Q: The target is a carboxypeptidase regulatory-like domain-containing protein from Betaproteobacteria.

Target sequence: MSRRRVLLQAALGAAMLCLAPKDAAQPFMGQTVPVQGQLVSRNQGPVPGLTVFLLHPMLGRSMPSITDQYGRFGWVAIPLRPEAYFLEIYWGPNLVYRQAVQVMQPLTIAPIFL

Starting nanobody, numbered sequentially like the target: QVQLQESGGGLVQPGGSLRLSCAASGRISGVYSTSWFRQAPGKEREFVAVALRFNDKTFYADSVQGRFTVSRDDAKNTVYLQMNSLKPEDTAVYYCAIREFGSSNRFRTYWGQGTQVTVSA

Backbone model:
Amino acid sequence: MSRRRVLLQAALGAAMLCLAPKDAAQPFMGQTVPVQGQLVSRNQGPVPGLTVFLLHPMLGRSMPSITDQYGRFGWVAIPLRPEAYFLEIYWGPNLVYRQAVQVMQPLTIAPIFL
Amino acid sequence: QVQLQESGGGLVQPGGSLRLSCAASGRISGVYSTSWFRQAPGKEREFVAVALRFNDKTFYADSVQGRFTVSRDDAKNTVYLQMNSLKPEDTAVYYCAIREFGSSNRFRTYWGQGTQVTVSA
Repeated sequence: MSRRRVLLQAALGAAMLCLAPKDAAQPFMGQTVPVQGQLVSRNQGPVPGLTVFLLHPMLGRSMPSITDQYGRFGWVAIPLRPEAYFLEIYWGPNLVYRQAVQVMQPLTIAPIFL
Repeated sequence: QVQLQESGGGLVQPGGSLRLSCAASGRISGVYSTSWFRQAPGKEREFVAVALRFNDKTFYADSVQGRFTVSRDDAKNTVYLQMNSLKPEDTAVYYCAIREFGSSNRFRTYWGQGTQVTVSA
């Protein structure tokens, strides 16, 4: 039983204790911010078609963002959390990059060179 | 190592078409993409088109979207660039490139020698 669920029914209180992503939606959701970035290759042009996730240790994996023709990726609404996210980049099924990132405000991740 | 040879360039009138070919030879493993770039005199080399190997998706620079099409013939180890509705602004040396994703999680690029495309009345 969570007091936070009761608070969200009454007045929308603080975010719930971290639950698995398949649990029912939190009655109270914390704030979200946009996150974006770009994959680049030195002197080789953009890096399209790779799949990027933000993985939160408790909230799970974001929706996939697939890099565009200029290597850009992003999300409009990533929850603000004190825990670090892991930025993960996939070439097909293969993890090719992982970096811890803090999402404490709207974030433009520094260009990632592959 | 990989060697690339472009062909199919030439002189064409505005509105015309050309098909460029890029034949690859040598050992190729871990290919991420095959792409086309171009360089006009006095300008930086610019991205034109790319075909991803692993999912067959293609991407184009805004300036050529809808006019150029990249395709691949795996039996001939050849990539093509079909260029339609050519404009004088498309005049450049066209280069093909293969990007290999190596064991250090870094791209390595092999470049062809280039083929001249000239669009003029």

A: All structures and effects on binding are computed estimates, and none has been tested experimentally.

Q: The first swap is G to R at position 30, in the binder's CDR1. The starting design has no reliable pose, so G30 has no contacts to go by. What happens?

A: The calculation strongly favors it, making it the current lead. A pose emerges with R30 against target W91. Arginine's long chain and flat, charged tip plausibly suit an aromatic ring that glycine cannot cover.

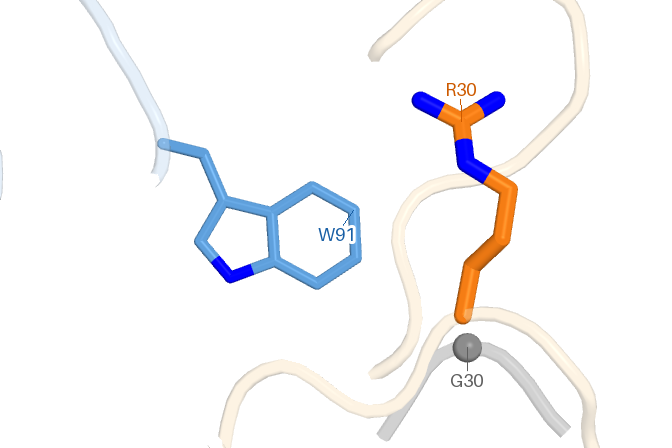
G to R at position 30 near target W91, with old side chains in gray, new ones in orange and target residues in blue. In every panel, a dashed line is a polar contact in that particular model; a bond that most other predictions lack is treated as absent in the text.

Q: What about L to F at position 52 with R to E at position 106? L52 rests on target P48, and R106 on target L114.

A: The pair is heavily disfavored, and the pose becomes uncertain. Either added bulk or the reversed charge could be responsible.

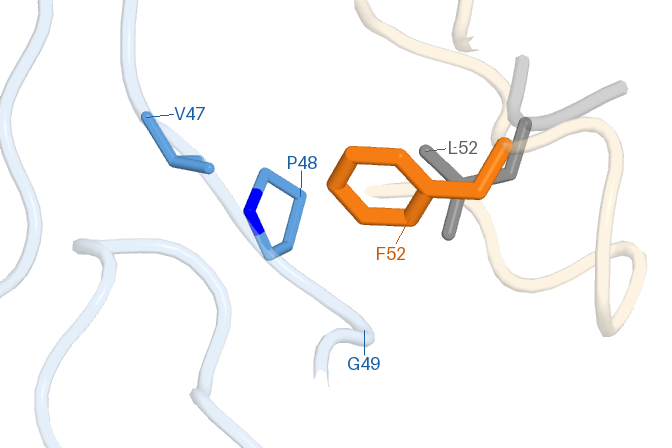
L to F at position 52, overlaid on the earlier pose beside target V47, P48 and G49.

Q: Suppose L to F at position 52 comes with R to Q at position 99? In CDR3, R99 hydrogen-bonds to target S41 and the backbone of Q44, G45 and P46, and also leans on Q44.

A: This is strongly disfavored too, with no dependable pose. Glutamine probably cannot span that network, though F52 is common to both setbacks.

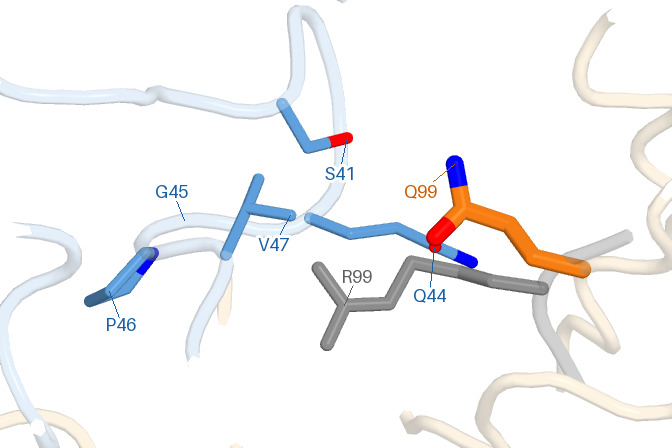
R to Q at position 99, with target S41 and Q44 through V47.

Q: Next are R to N at position 30, R to I at position 99 and F to L at position 101. Both arginines have the contacts described, and F101 touches target W91, V96 and L114.

A: The calculation disfavors this by a wide margin and cannot place the binder reliably. Three contacting residues change, so none can be singled out.

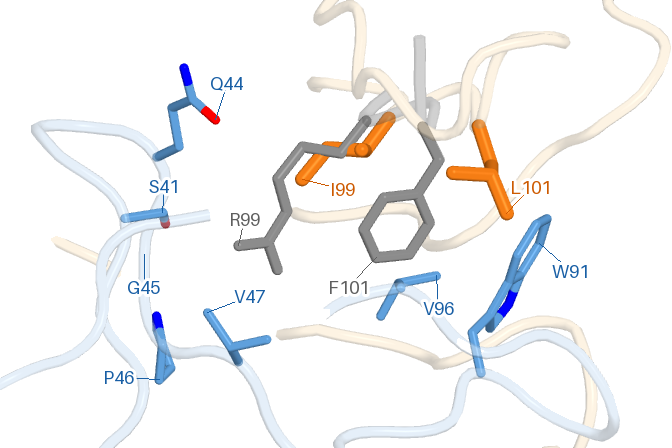
R to I at position 99 and F to L at position 101, overlaid on the earlier pose near target Q44, W91 and V96.

Q: And R to V at position 30 alone, the residue against target W91?

A: It is sharply disfavored, leaving no clear pose. Valine may be too short to replace arginine on that ring.

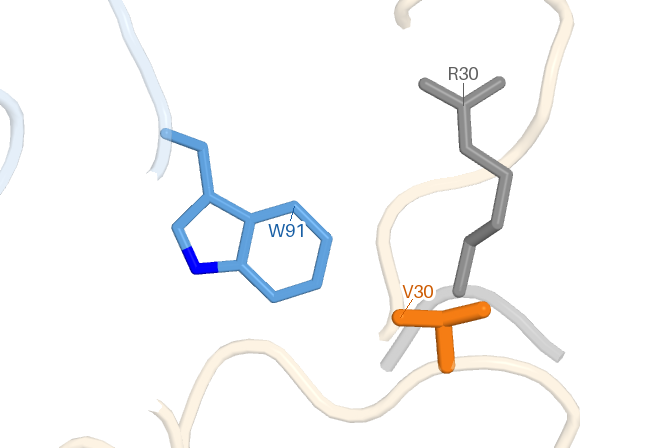
R to V at position 30, with target W91.

Q: Take F to Y at position 54, E to Q at position 100 and T to G at position 109. F54 touches target W91, E100 has no steady partner, and T109 touches and hydrogen-bonds to target Q44.

A: The calculation favors the trio, which becomes the current lead. Y54 lies on target G92 and P93, G109 bonds to Q44 through its backbone, and Q100 stays free, while F101 loses L114. Tyrosine against proline is a plausible gain, but the credit cannot be divided.

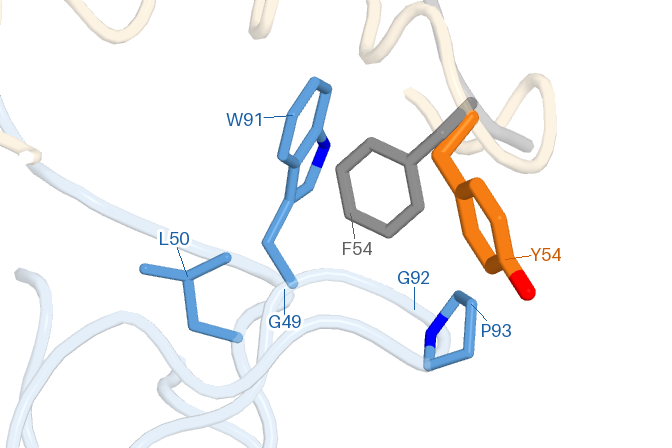
F to Y at position 54, with target W91, G92 and P93.

Q: How about F to G at position 59 with G to L at position 109? F59 covers target P48 and Q69, and G109 makes that backbone bond.

A: They are strongly disfavored. G59 has no lasting contact, and L109 touches Q44 without the bond. Binder Y54 gains W91, but F37, V50 and D62 lose target G45, P48 and Q69 respectively. Removing the ring may loosen this whole side, although L109 could contribute.

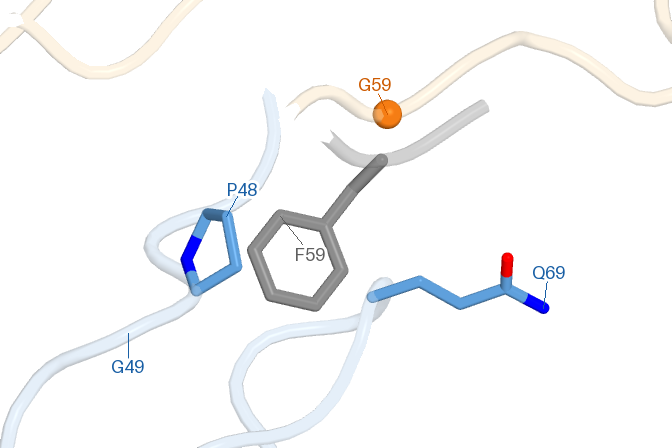
F to G at position 59, with target P48, G49 and Q69.

Q: What does D to G at position 56 do? D56 has no steady target contact.

A: The calculation is essentially indifferent, so the current lead keeps D56. Glycine finds no partner either, suggesting this side chain matters little.

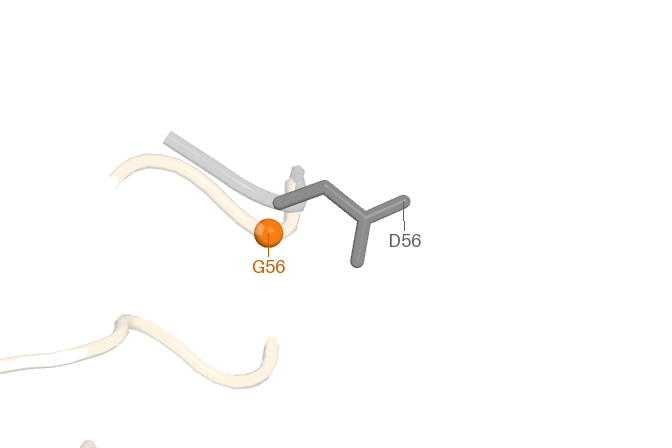
D to G at position 56, with no target residue close enough to draw.

Q: Consider Y to F at position 54, R to W at position 99 and N to F at position 105. Y54 sits on target G92 and P93, R99 holds its network, and N105 touches target V96.

A: This variant is heavily disfavored and has no trustworthy pose. F54 allowed a pose earlier, so suspicion falls on the other swaps, especially tryptophan, which cannot reproduce arginine's several hydrogen bonds.

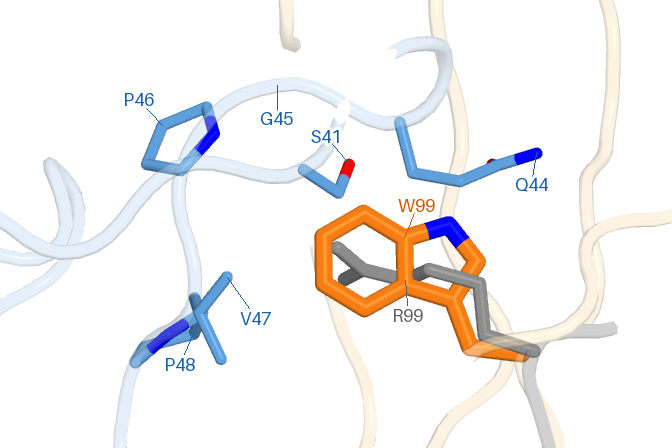
R to W at position 99, with target S41 and Q44 through P48.

Q: And G to E at position 109, where the backbone bonds to target Q44?

A: The calculation disfavors it. E109 bonds to target S41 instead, and Y54 picks up W91. The new bond may not repay the lost one and the cost of bringing a charge into the interface.

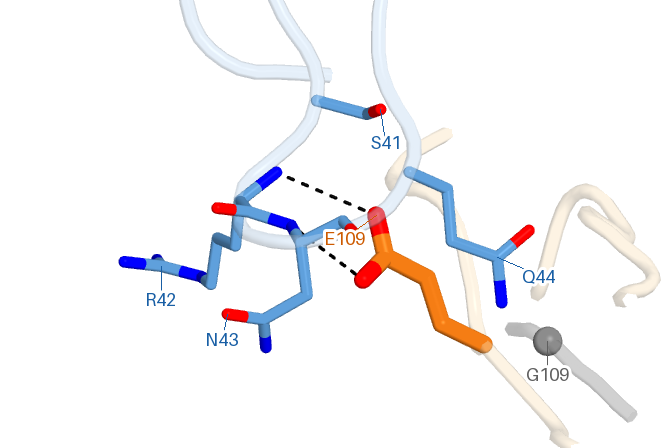
G to E at position 109, with target S41 through Q44.

Q: What of Y to L at position 32? Y32 lies against target V47 and L50 and hydrogen-bonds to the backbone of P48.

A: It is strongly disfavored, and no convincing pose remains. Leucine keeps the hydrophobic character but lacks the ring and hydroxyl, which probably supply fit and direction.

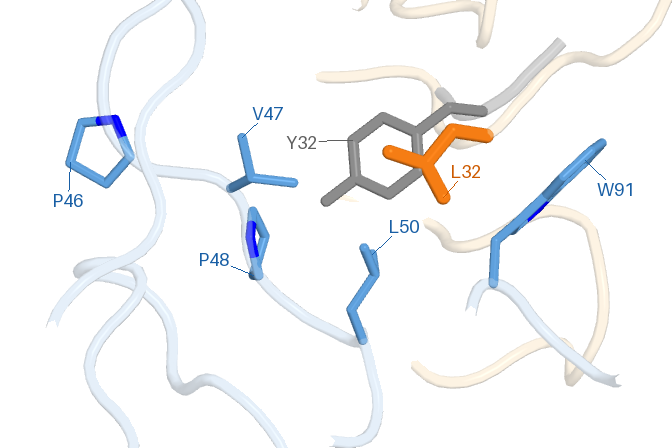
Y to L at position 32, with target V47, P48, L50 and W91.

Q: Now R to H at position 99 with F to V at position 101. R99 grips the target loop from S41 to P46, and F101 meets target W91 and V96.

A: The calculation comes down hard against the pair, with no settled pose. Both side chains shorten, so either could fall short of its partners.

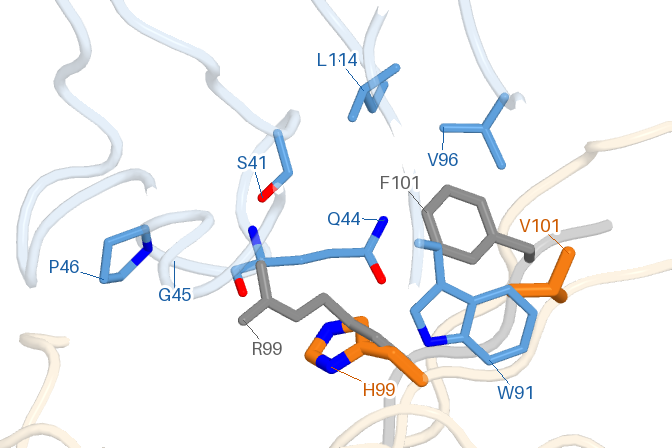
R to H at position 99 and F to V at position 101, overlaid on the earlier pose near target S41, Q44, W91 and V96.

Q: What about L to A at position 52, R to Y at position 108 and G to D at position 109? L52 touches target P48 and G49, R108 grazes target Q44, and G109 bonds to it.

A: These are sharply disfavored, and the placement is unreliable. Alanine may leave a gap, and aspartate may repeat glutamate's drawback at 109, but the effects are entangled.

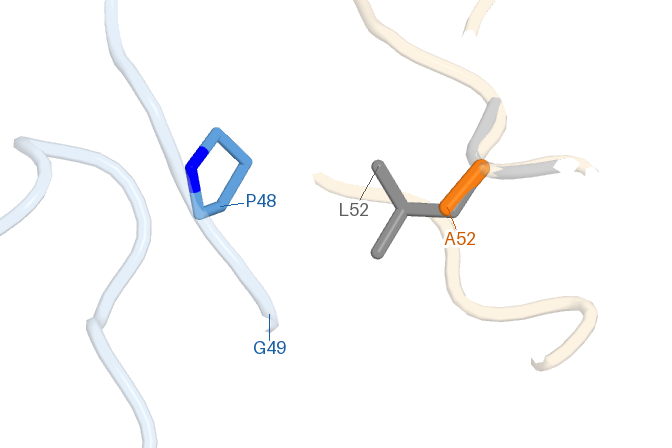
L to A at position 52, overlaid on the earlier pose beside target P48 and G49.

Q: How does F to I at position 101 fare, given F101's contact with target W91 and V96?

A: It is strongly disfavored, although I101 touches both. Binder R99 gains bonds to target Q44 and the L114 backbone, and N105 to the L95 backbone. Meanwhile V50, Y54 and D62 lose target P48, P93 and Q69. The flat ring may seat the binder in a way a branched chain cannot.

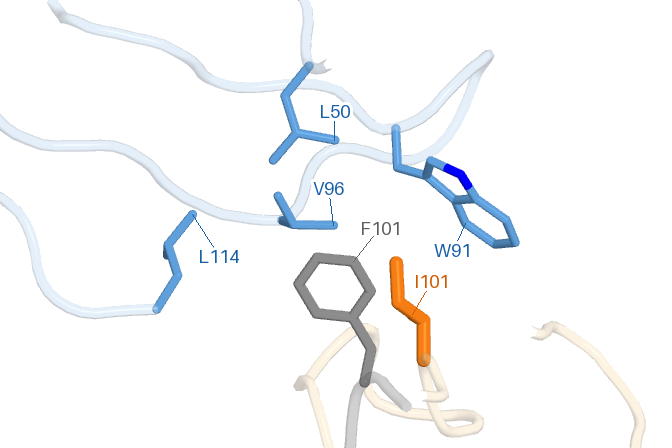
F to I at position 101, with target L50, W91, V96 and L114.

Q: Take R to Y at position 30, R to D at position 106 and R to F at position 108. These arginines touch target W91, L114 and, lightly, Q44.

A: The calculation heavily disfavors the set and finds no firm pose. Both acids tried at 106 accompany a lost pose, but neither is tried alone.

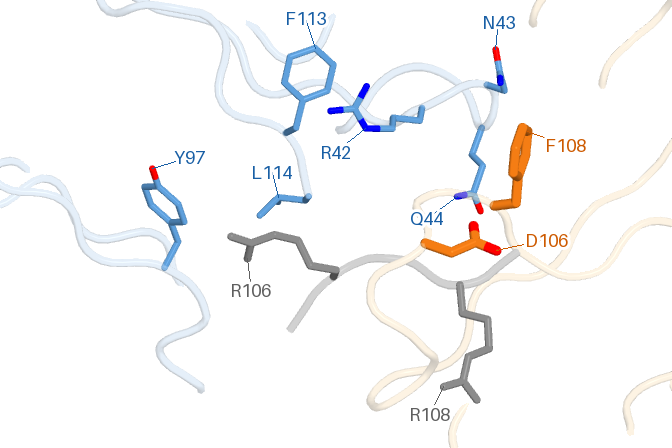
R to D at position 106 and R to F at position 108, overlaid on the earlier pose near target Q44, Y97 and L114.

Q: And F to L at position 101 with F to W at position 107? F101 rests on target W91 and V96, and F107 on target S41, V47 and L114.

A: This is disfavored by a large margin. L101 adds target N94, while W107 keeps L114 but trades S41 and V47 for W91 and V96. Despite other new contacts, binder V50, Y54 and D62 lose the same partners as with I101, suggesting a similar shift when the ring at 101 goes.

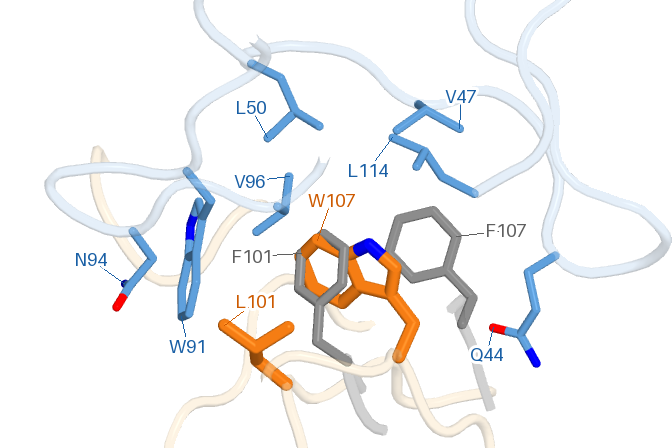
F to W at position 107 and F to L at position 101, with target V47, W91, N94, V96 and L114.

Q: Next come R to L at position 99, F to W at position 101 and N to V at position 105. R99 bonds to the target loop, F101 touches target W91 and V96, and N105 touches V96.

A: The variant is strongly disfavored, with no credible pose. Leucine's side chain cannot hydrogen-bond, a likely cause, so this says little about tryptophan at 101.

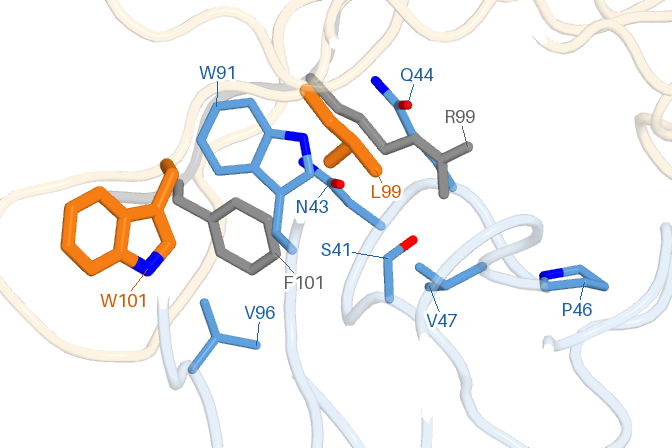
R to L at position 99 and F to W at position 101, with target S41, Q44, W91 and V96.

Q: What about R to L at position 30, the contact with target W91?

A: The calculation strongly disfavors it. L30 still touches W91, joined by binder Y32 and F107. But V50 loses target P48, and R99 gives up S41 and the P46 backbone while gaining the L114 backbone. Hydrophobic contact alone seems insufficient, and arginine's reach or charge may keep the binder aligned.

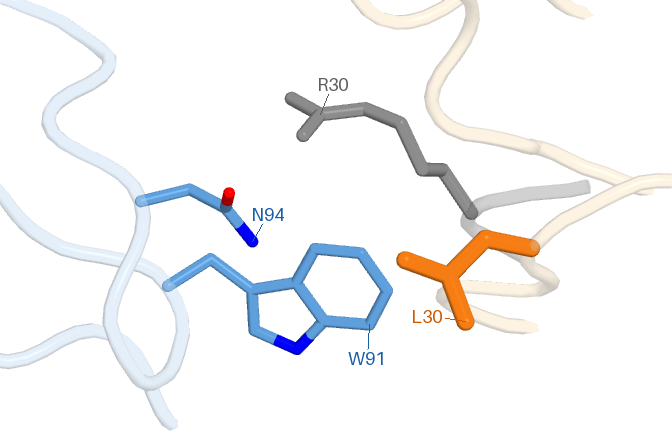
R to L at position 30 near target W91 and N94, with the old binder overlaid on the new pose.

Q: And R to S at position 53 with N to D at position 55? Neither CDR2 residue has a steady target contact.

A: The pair is favored by the calculation and becomes the current lead. Neither new residue gains a partner, and binder V50 loses target P48, so contacts do not explain the gain.

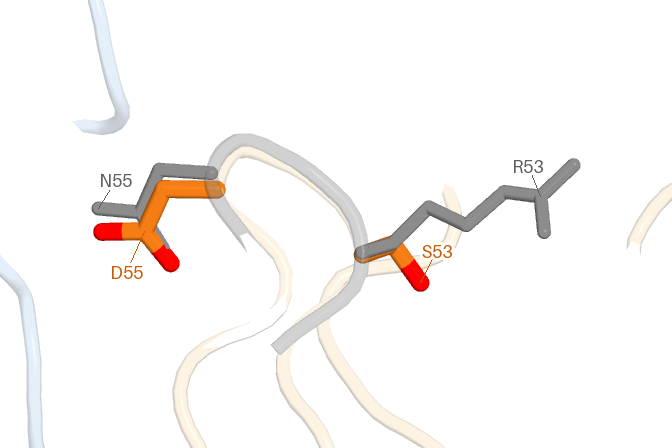
R to S at position 53 and N to D at position 55, with no target residue close enough to draw.

Q: Which design comes out best overall?

A: That one, which the calculation strongly favors over the start and places with confidence. It carries R30, S53, Y54, D55, Q100 and G109.

Final sequence: QVQLQESGGGLVQPGGSLRLSCAASGRISRVYSTSWFRQAPGKEREFVAVALSYDDKTFYADSVQGRFTVSRDDAKNTVYLQMNSLKPEDTAVYYCAIRQFGSSNRFRGYWGQGTQVTVSA

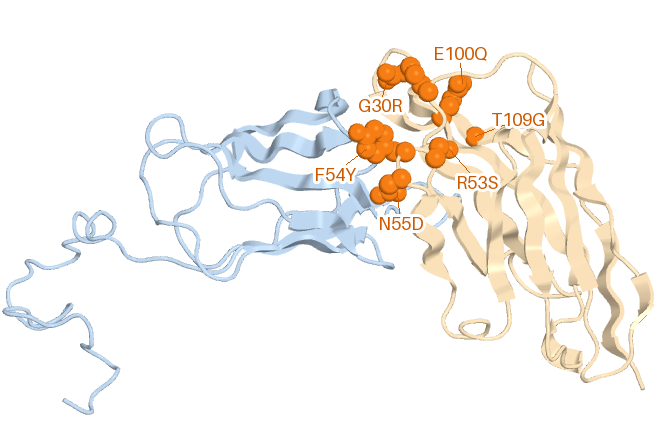
The final complex, with the target in pale blue, the binder in pale orange and side chains that differ from the start as orange spheres.

Q: What does this target want from a binder?

A: The predictions favor arginine at binder position 30 against target W91, phenylalanine at 101 on W91 and V96, and tyrosine at 32 on V47, L50 and the P48 backbone. Single swaps support all three. They also favor keeping R99 for its hydrogen bonds to the S41 to P46 loop, though it changes only alongside other residues.

Around these, binder L52 and F59 cover target P48, Y54 meets G92 and P93, and N105, R106 and F107 cover the patch including V96, Y97 and L114. In the framework, F37 and F47 rest on Q44 through P46, and D62 bonds to Q69 and Y70.

The predictions argue against aliphatic replacements at 30, 32 and 101, against glutamate in place of glycine at 109 and, less certainly, against acids at 106. The noncontacting positions 53, 55, 56 and 100 look more tolerant. New contacts are no sure gain when established ones are lost in exchange.